Engineer: A phenylalanine on one of the target's helices stands out at this site, with several binder side chains resting against it. The target is a PBP superfamily domain-containing protein from Pseudomonadota, and the binder is a nanobody, numbered sequentially along its chain.

Target: MSRVKSILYCILLLLAVGKAHANGHYEVVVHPDIHQETISVNVLRAIFSMRMKTWPNGHLIKVFVLPDDHPLHNDFAKEKLSVFPYQLRSTWDRLVFSGTGQAPFRVSSNEEMLKKIANTPGAIGYLETVYINDDLHVLKIK

Starting nanobody: DVQLVESGGGLVQPGGSLRLSCAASESISLYYFMAWYRQGPGEQRELVAVITDRGRTKYADSVKGRFTISRDNAKNMVYLLMSNLRPEDTAVYYCNRSGETPWGQGTQVTVSS

Predicted structure:
């Protein structure tokens, strides 16, 4: 195998790693009807704690999460929301038991997250970069 | 999508009992909570009972002490045991995991003397 082909493979691997690390191994994703390109950390926290109910366009926010023990959920909660999964659960349980709000919808896998976000107006979730396609809109955190 | 199918309704006399069942198409252990709702004639749909994935429950005041929500994760079933039924409990009963549309067809409970 020529040295040129080896160098090209290394460059392609570096480019792939770079894309995979644009925002870590996952991104916050929304249904394409959400036209925002960025979101503040504080607004993101308000959304996932179920304090924020509507997008600026008036659509209801539909929040989707993976199971509490899923590694991606743990990473998202700690890295983007600066909370432990059990703190989110405590907040959601309080809302459910008060009768004043809804908890997030659960999905069981990255594939289900993709399907739900792509097909639900107003949806927001998070998804491993390898699953992201043109049916979703990536929302960058500022 | 998860499918939830309600059954077990029927006609009963005041003071009677029924057990409603909710069959899920996937593991219910992945949901933060499951709930029963009901909608009476000419009324809005109301929350009746909630059970979390860890078994914590809450009930509407109108059914507290008479109804018991439970779950069987192995069978993917949620139940509503209704005791000491009253005419005002007459409604279509729905199982749901977040008030999410679409709703199922529900199961009719009619309490009539």
């Amino acid at each position: 195998m020529s040295r040129v082909k080896s160098i090209l493979y290394c460059i392609l691997l570096l480019l792939a790693v770079g894309k995979a690390h644009a925002n870590g191994h996952y991104e916050v994703v929304v249904h394409p009807d959400i036209h925002q390109e960025t979101i503040s950390v504080n607004v993101l926290r308000a959304i996932f704690s179920m304090r924020m109910k509507t997008w600026p366009n008036g659509h209801l926010i539909k929040v989707f999460v993976l199971p509490d023990d899923h590694p991606l959920h743990n990473d998202f909660a700690k890295e983007k929301l600066s909370v432990f999964p059990y703190q989110l659960r405590s907040t959601w349980d309080r809302l459910v038991f008060s009768g004043t709000g809804q908890a997030p919808f659960r999905v069981s896998s990255n594939e289900e997250m993709l399907k739900k976000i792509a097909n639900t107006p107003g949806a927001i979730g998070y998804l491993e970069t390898v699953y992201i396609n043109d049916d979703l809109h990536v929302l960058k955190i500022k | 999508d998860v499918q939830l199918v309600e059954s077990g309704g029927g006609l009963v006399q005041p003071g009677g009992s029924l057990r409603l069942s909710c069959a899920a198409s996937e593991s219910i252990s992945l949901y933060y909570f499951m709930a029963w709702y009901r909608q009476g004639p000419g009324e809005q749909r109301e929350l009746v009972a909630v059970i979390t994935d860890r078994g914590r429950t809450k009930y509407a005041d109108s059914v507290k002490g008479r109804f018991t929500i439970s779950r069987d994760n192995a069978k993917n079933m949620v139940y509503l045991l209704m005791s000491n039924l009253r005419p005002e409990d007459t409604a279509v009963y729905y199982c749901n995991r977040s008030g999410e549309t679409p709703w199922g067809q529900g199961t009719q409970v009619t309490v009539s003397s």

Analyst: That residue is the target's Phe97. All structures and outcomes here are computed, so real binding may differ.

Engineer: The first round changes the binder's tyrosine 31 to tryptophan. This CDR1 tyrosine only grazes target Arg106. What happens?

Analyst: The substitution is computed to be unfavorable, and the starting sequence remains the working design. The variant has no reliable pose. The larger ring may fit poorly, but so faint a contact explains little.

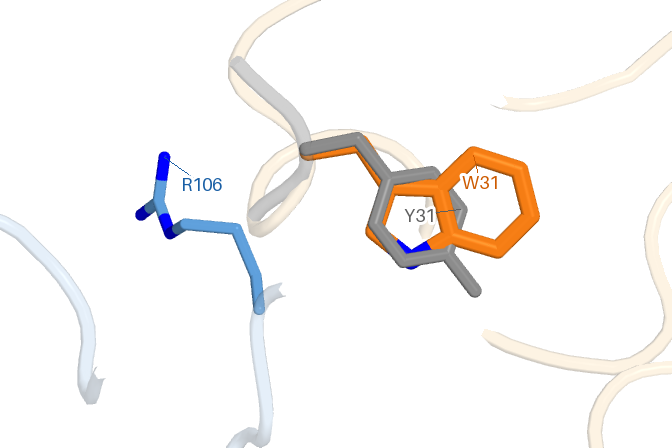
Tyrosine 31 to tryptophan near target Arg106, with the old side chain gray, the new one orange and target residues blue. Only one of the repeated predictions is pictured each time, with dashes for its possible hydrogen bonds; a bond that most other predictions lack is treated as absent in the text.

Engineer: What about glycine 99 to asparagine in CDR3? The glycine has no consistent contact with the target.

Analyst: That is computed to be favorable and enters the working design. Asn99 just brushes target Thr100, hardly enough to explain the gain. Replacing a flexible glycine may steady the loop.

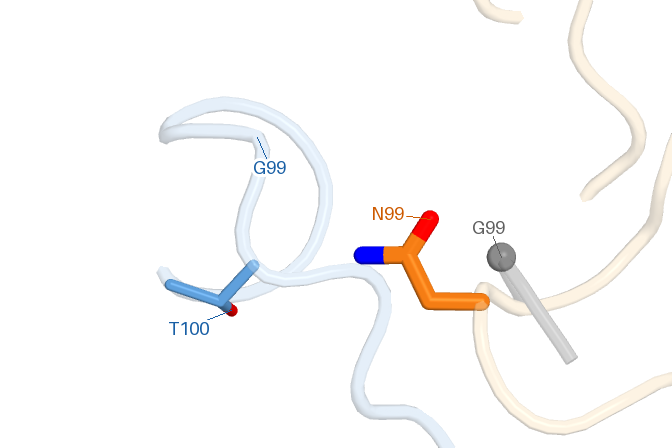
Binder glycine 99 to asparagine, beside target Gly99 and Thr100.

Engineer: In CDR2, Arg56 forms a salt bridge with target Asp93 and lies against target Phe97. How does arginine 56 to isoleucine fare?

Analyst: It is computed to be strongly unfavorable, so arginine stays. No dependable pose emerges. A short, branched hydrocarbon cannot pair with aspartate, suggesting that this spot needs reach, positive charge or both.

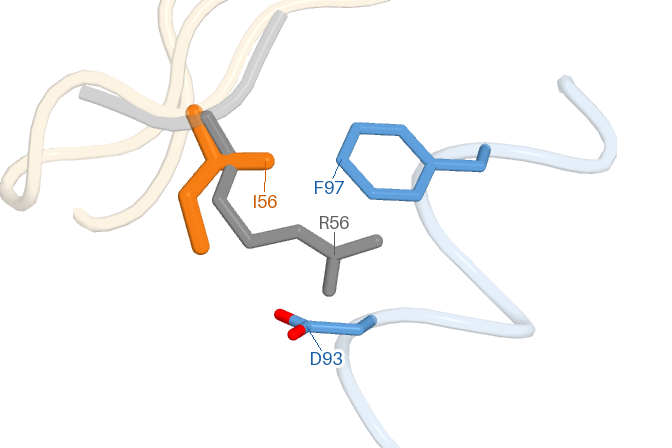
Arginine 56 to isoleucine, with target Asp93 and Phe97.

Engineer: From those same contacts, take arginine 56 to lysine, together with arginine 97 to threonine in CDR3, where the arginine rests on target Phe105.

Analyst: The pair is computed to be favorable, and both carry forward. Lys56 still leans on target Phe97, though without the salt bridge in this model, and Thr97 makes no stable contact. The binder's Tyr32 gains packing on target Pro104, and its Asn99 on target Phe105. Lysine preserves length and charge, which may matter, but neither substitution can be credited alone.

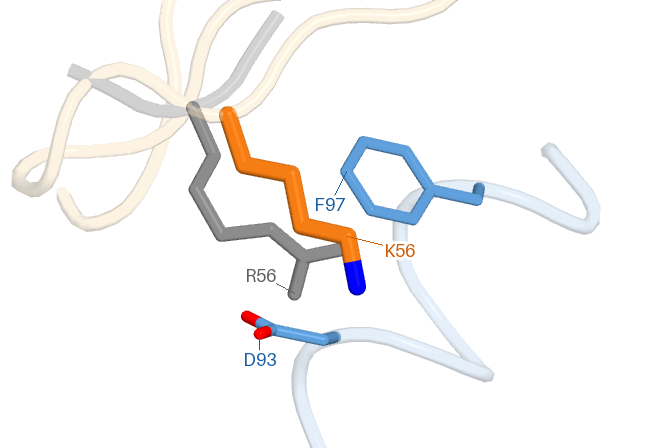
Arginine 56 to lysine, with target Asp93 and Phe97.

Engineer: Tyr32 in CDR1 hydrogen-bonds to target Asp93 and to both the side chain and backbone of Arg89. It packs against target Arg89, Trp92, Val96, Ala103 and Pro104. What does tyrosine 32 to phenylalanine do?

Analyst: The result is computed to be unfavorable, and tyrosine is retained. The ring now meets target Val65, Arg89, Trp92, Pro104 and Arg106, while neighboring contacts rearrange. The hydrogen bonds vanish, so the hydroxyl probably anchors the ring.

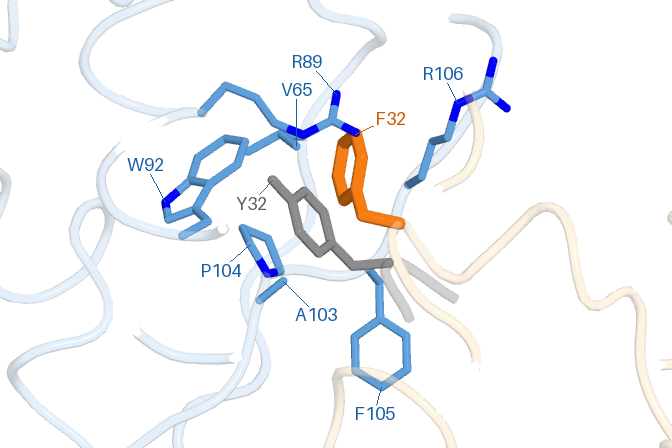
Tyrosine 32 to phenylalanine, among target residues including Arg89, Trp92 and Pro104.

Engineer: And leucine 30 to tyrosine? This CDR1 leucine touches target Lys116 and shares a backbone hydrogen bond with target Arg106.

Analyst: The effect is computed to be neutral, so leucine remains. Tyrosine keeps both interactions, and a bond between backbones presumably depends little on the side chain.

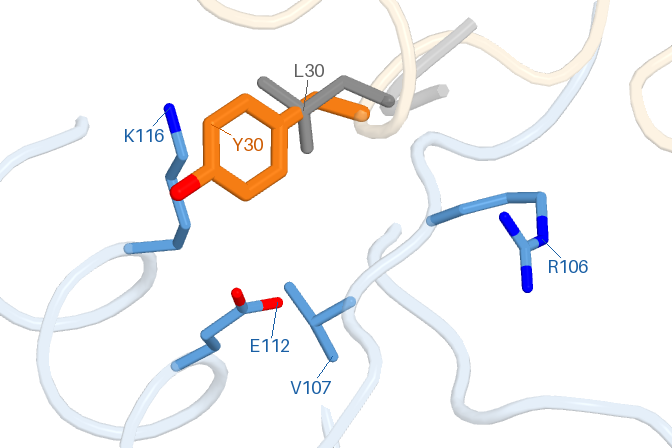
Leucine 30 to tyrosine, near target Arg106 and Lys116.

Engineer: Asp53 in CDR2 makes salt bridges with target Arg89 and Arg106. Suppose we change aspartate 53 to arginine.

Analyst: Reversing that charge is computed to be highly unfavorable, and aspartate stays. The variant cannot be placed with confidence. The likely cause is a bulky positive group facing arginines that previously had a negative partner.

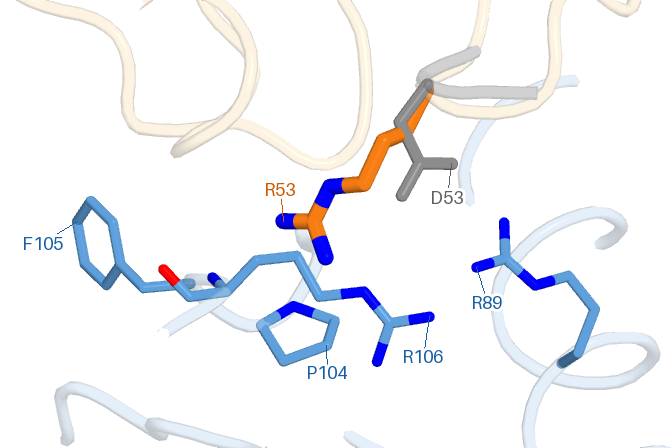
Aspartate 53 to arginine, with target Arg89, Pro104, Phe105 and Arg106.

Engineer: Its neighbor Thr52 sits against target Phe97. How about threonine 52 to serine?

Analyst: This round is computed to be unfavorable, leaving threonine in place. Serine loses Phe97 and only skims target Arg89. Binder Tyr32 also loses its hydrogen bonds, and new contacts, including binder Glu26 with target Lys116, apparently do not compensate. Threonine's methyl may help hold the loops in position.

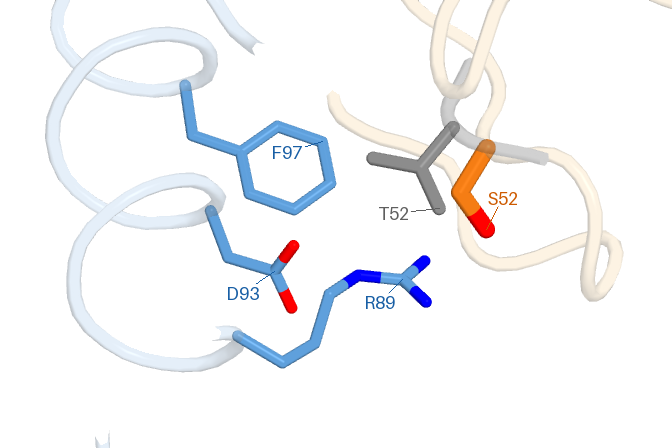
Threonine 52 to serine, with target Arg89, Asp93 and Phe97.

Engineer: In CDR1, Phe33 contacts target Val96, Gly101 and Ala103. What comes of phenylalanine 33 to histidine?

Analyst: Histidine is computed to be favorable and joins the working design. It retains only the Val96 contact, while binder Tyr32 trades target Pro104 for Arg106. Perhaps a smaller side chain lets the surfaces settle together.

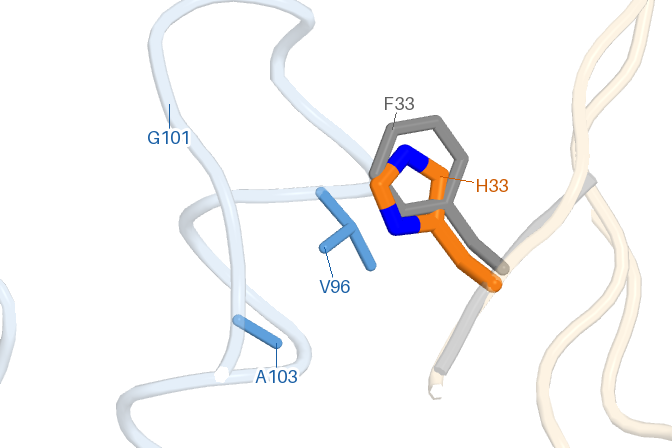
Phenylalanine 33 to histidine, with target Val96, Gly101 and Ala103.

Engineer: With His33 beside it, consider tyrosine 32 to phenylalanine again. The tyrosine hydrogen-bonds to target Arg89 and Asp93, and packs on those as well as Trp92, Val96, Ala103 and Arg106.

Analyst: Here it is computed to be severely unfavorable, so tyrosine stays. The hydrogen bonds go, packing shrinks to target Arg89, Trp92 and Ala103, and binder Arg54 stops packing on Arg89. A loss in both backgrounds strengthens the case for the hydroxyl.

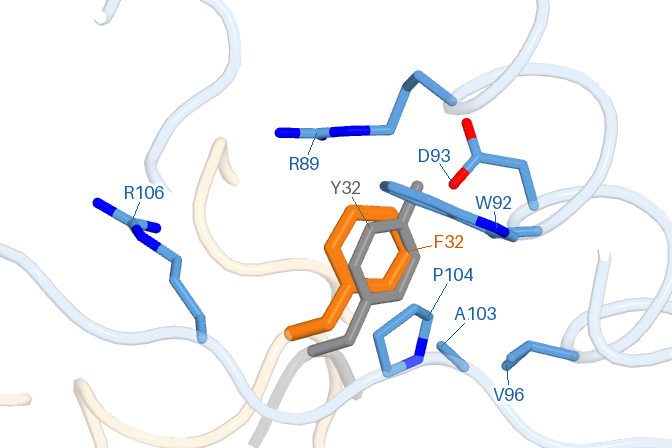
Tyrosine 32 to phenylalanine, among target residues including Arg89, Trp92, Asp93 and Ala103.

Engineer: Lys58 in CDR2 also leans on target Phe97. What is the effect of lysine 58 to serine?

Analyst: It is computed to make little difference, and lysine is kept. Serine still reaches Phe97, and binder Val50 picks up target Val96. Neither length nor charge seems essential here.

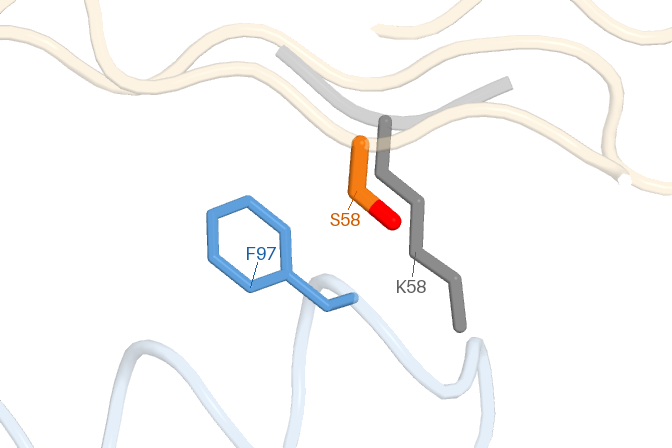
Lysine 58 to serine, beside target Phe97.

Engineer: Arg54 in CDR2 forms a salt bridge with target Asp68 and packs against target Arg89, despite their like charges. What about arginine 54 to glutamine?

Analyst: The exchange is computed to be neutral, so the working design holds. Glutamine keeps the Arg89 packing, and binder Val50 again gains target Val96. Losing an attraction and a repulsion together may roughly balance.

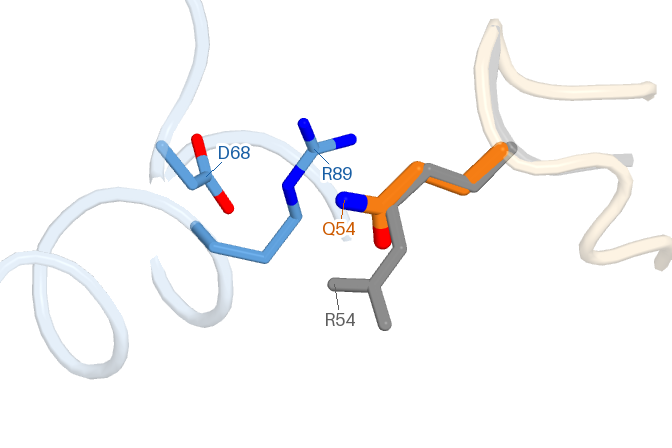
Arginine 54 to glutamine, with target Asp68 and Arg89.

Engineer: Now take histidine 33 to alanine. The histidine touches target Val96.

Analyst: Alanine is computed to be favorable and is carried forward. It still meets Val96. The binder's framework Leu47 now reaches target Gly99, its Val50 packs on Val96, and its Ser98 forms a backbone hydrogen bond with target Ala103. Each reduction in size at position 33 helps, plausibly by allowing a closer approach.

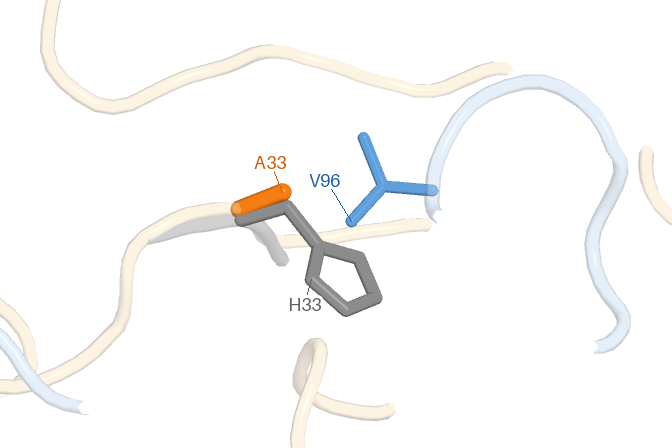
Histidine 33 to alanine, beside target Val96.

Engineer: Leu30 now packs on target Phe105 and Lys116, with its backbone still bonded to target Arg106. How does leucine 30 to glutamate compare?

Analyst: The two are computed to be about equal, and leucine stays. Glutamate keeps the backbone bond and forms a salt bridge with Lys116, but leaves Phe105. Binder Tyr32 loses target Arg106, and binder Leu47 loses target Gly99. These losses may offset the new charge pair.

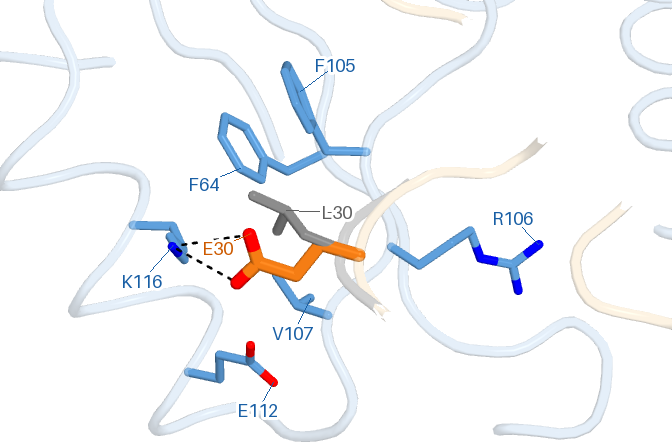
Leucine 30 to glutamate, near target residues including Phe105, Arg106 and Lys116.

Engineer: And arginine 54 to glutamate? The arginine still pairs with target Asp68 and lies against target Arg89.

Analyst: That too is computed to be neutral, so arginine remains. Glutamate packs and forms a salt bridge with Arg89, but sits near the negative Asp68. Between opposite charges, either sign seems to bring both a benefit and a cost.

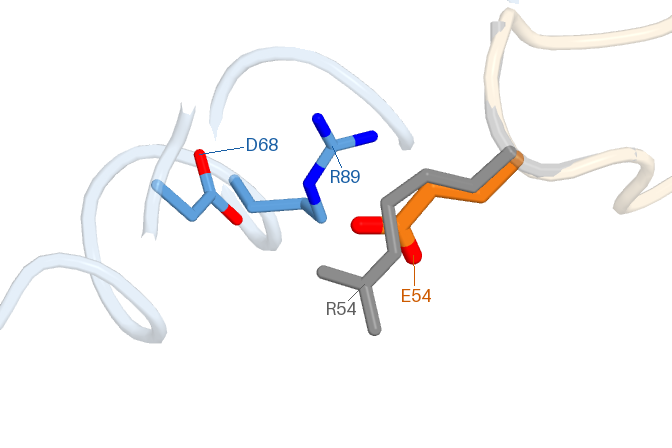
Arginine 54 to glutamate, with target Asp68 and Arg89.

Engineer: Which design comes out best overall?

Analyst: The one combining Ala33, Lys56, Thr97 and Asn99. It is computed to be far more favorable than the start, with a confidently predicted interface. In this model, binder Lys56 does form a salt bridge with target Asp93, and binder Asn99 hydrogen-bonds to the backbone of target Ala103.

Final nanobody: DVQLVESGGGLVQPGGSLRLSCAASESISLYYAMAWYRQGPGEQRELVAVITDRGKTKYADSVKGRFTISRDNAKNMVYLLMSNLRPEDTAVYYCNTSNETPWGQGTQVTVSS

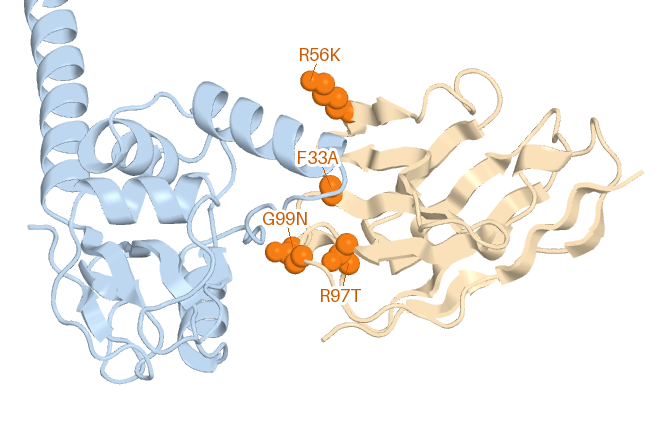
The final complex, with the target pale blue, the binder pale orange and the side chains that differ from the start as orange spheres.

Engineer: So what does this target want from a binder?

Analyst: The predictions favor a tyrosine at binder position 32, its ring against target Trp92 and its hydroxyl available to target Arg89 and Asp93. They favor aspartate at 53 for target Arg89 and Arg106, a long positive side chain at 56 for target Asp93 and Phe97, and threonine at 52 against that same phenylalanine. Position 33 does best small, facing target Val96, and asparagine is preferred to glycine at 99. Binder positions 30, 54 and 58 tolerate the alternatives tried, and new salt bridges at 30 and 54 bring no computed gain. The changes to avoid are removing the hydroxyl at 32, making 53 positive, putting a short hydrophobic residue at 56, trimming 52 to serine and enlarging 31 to tryptophan.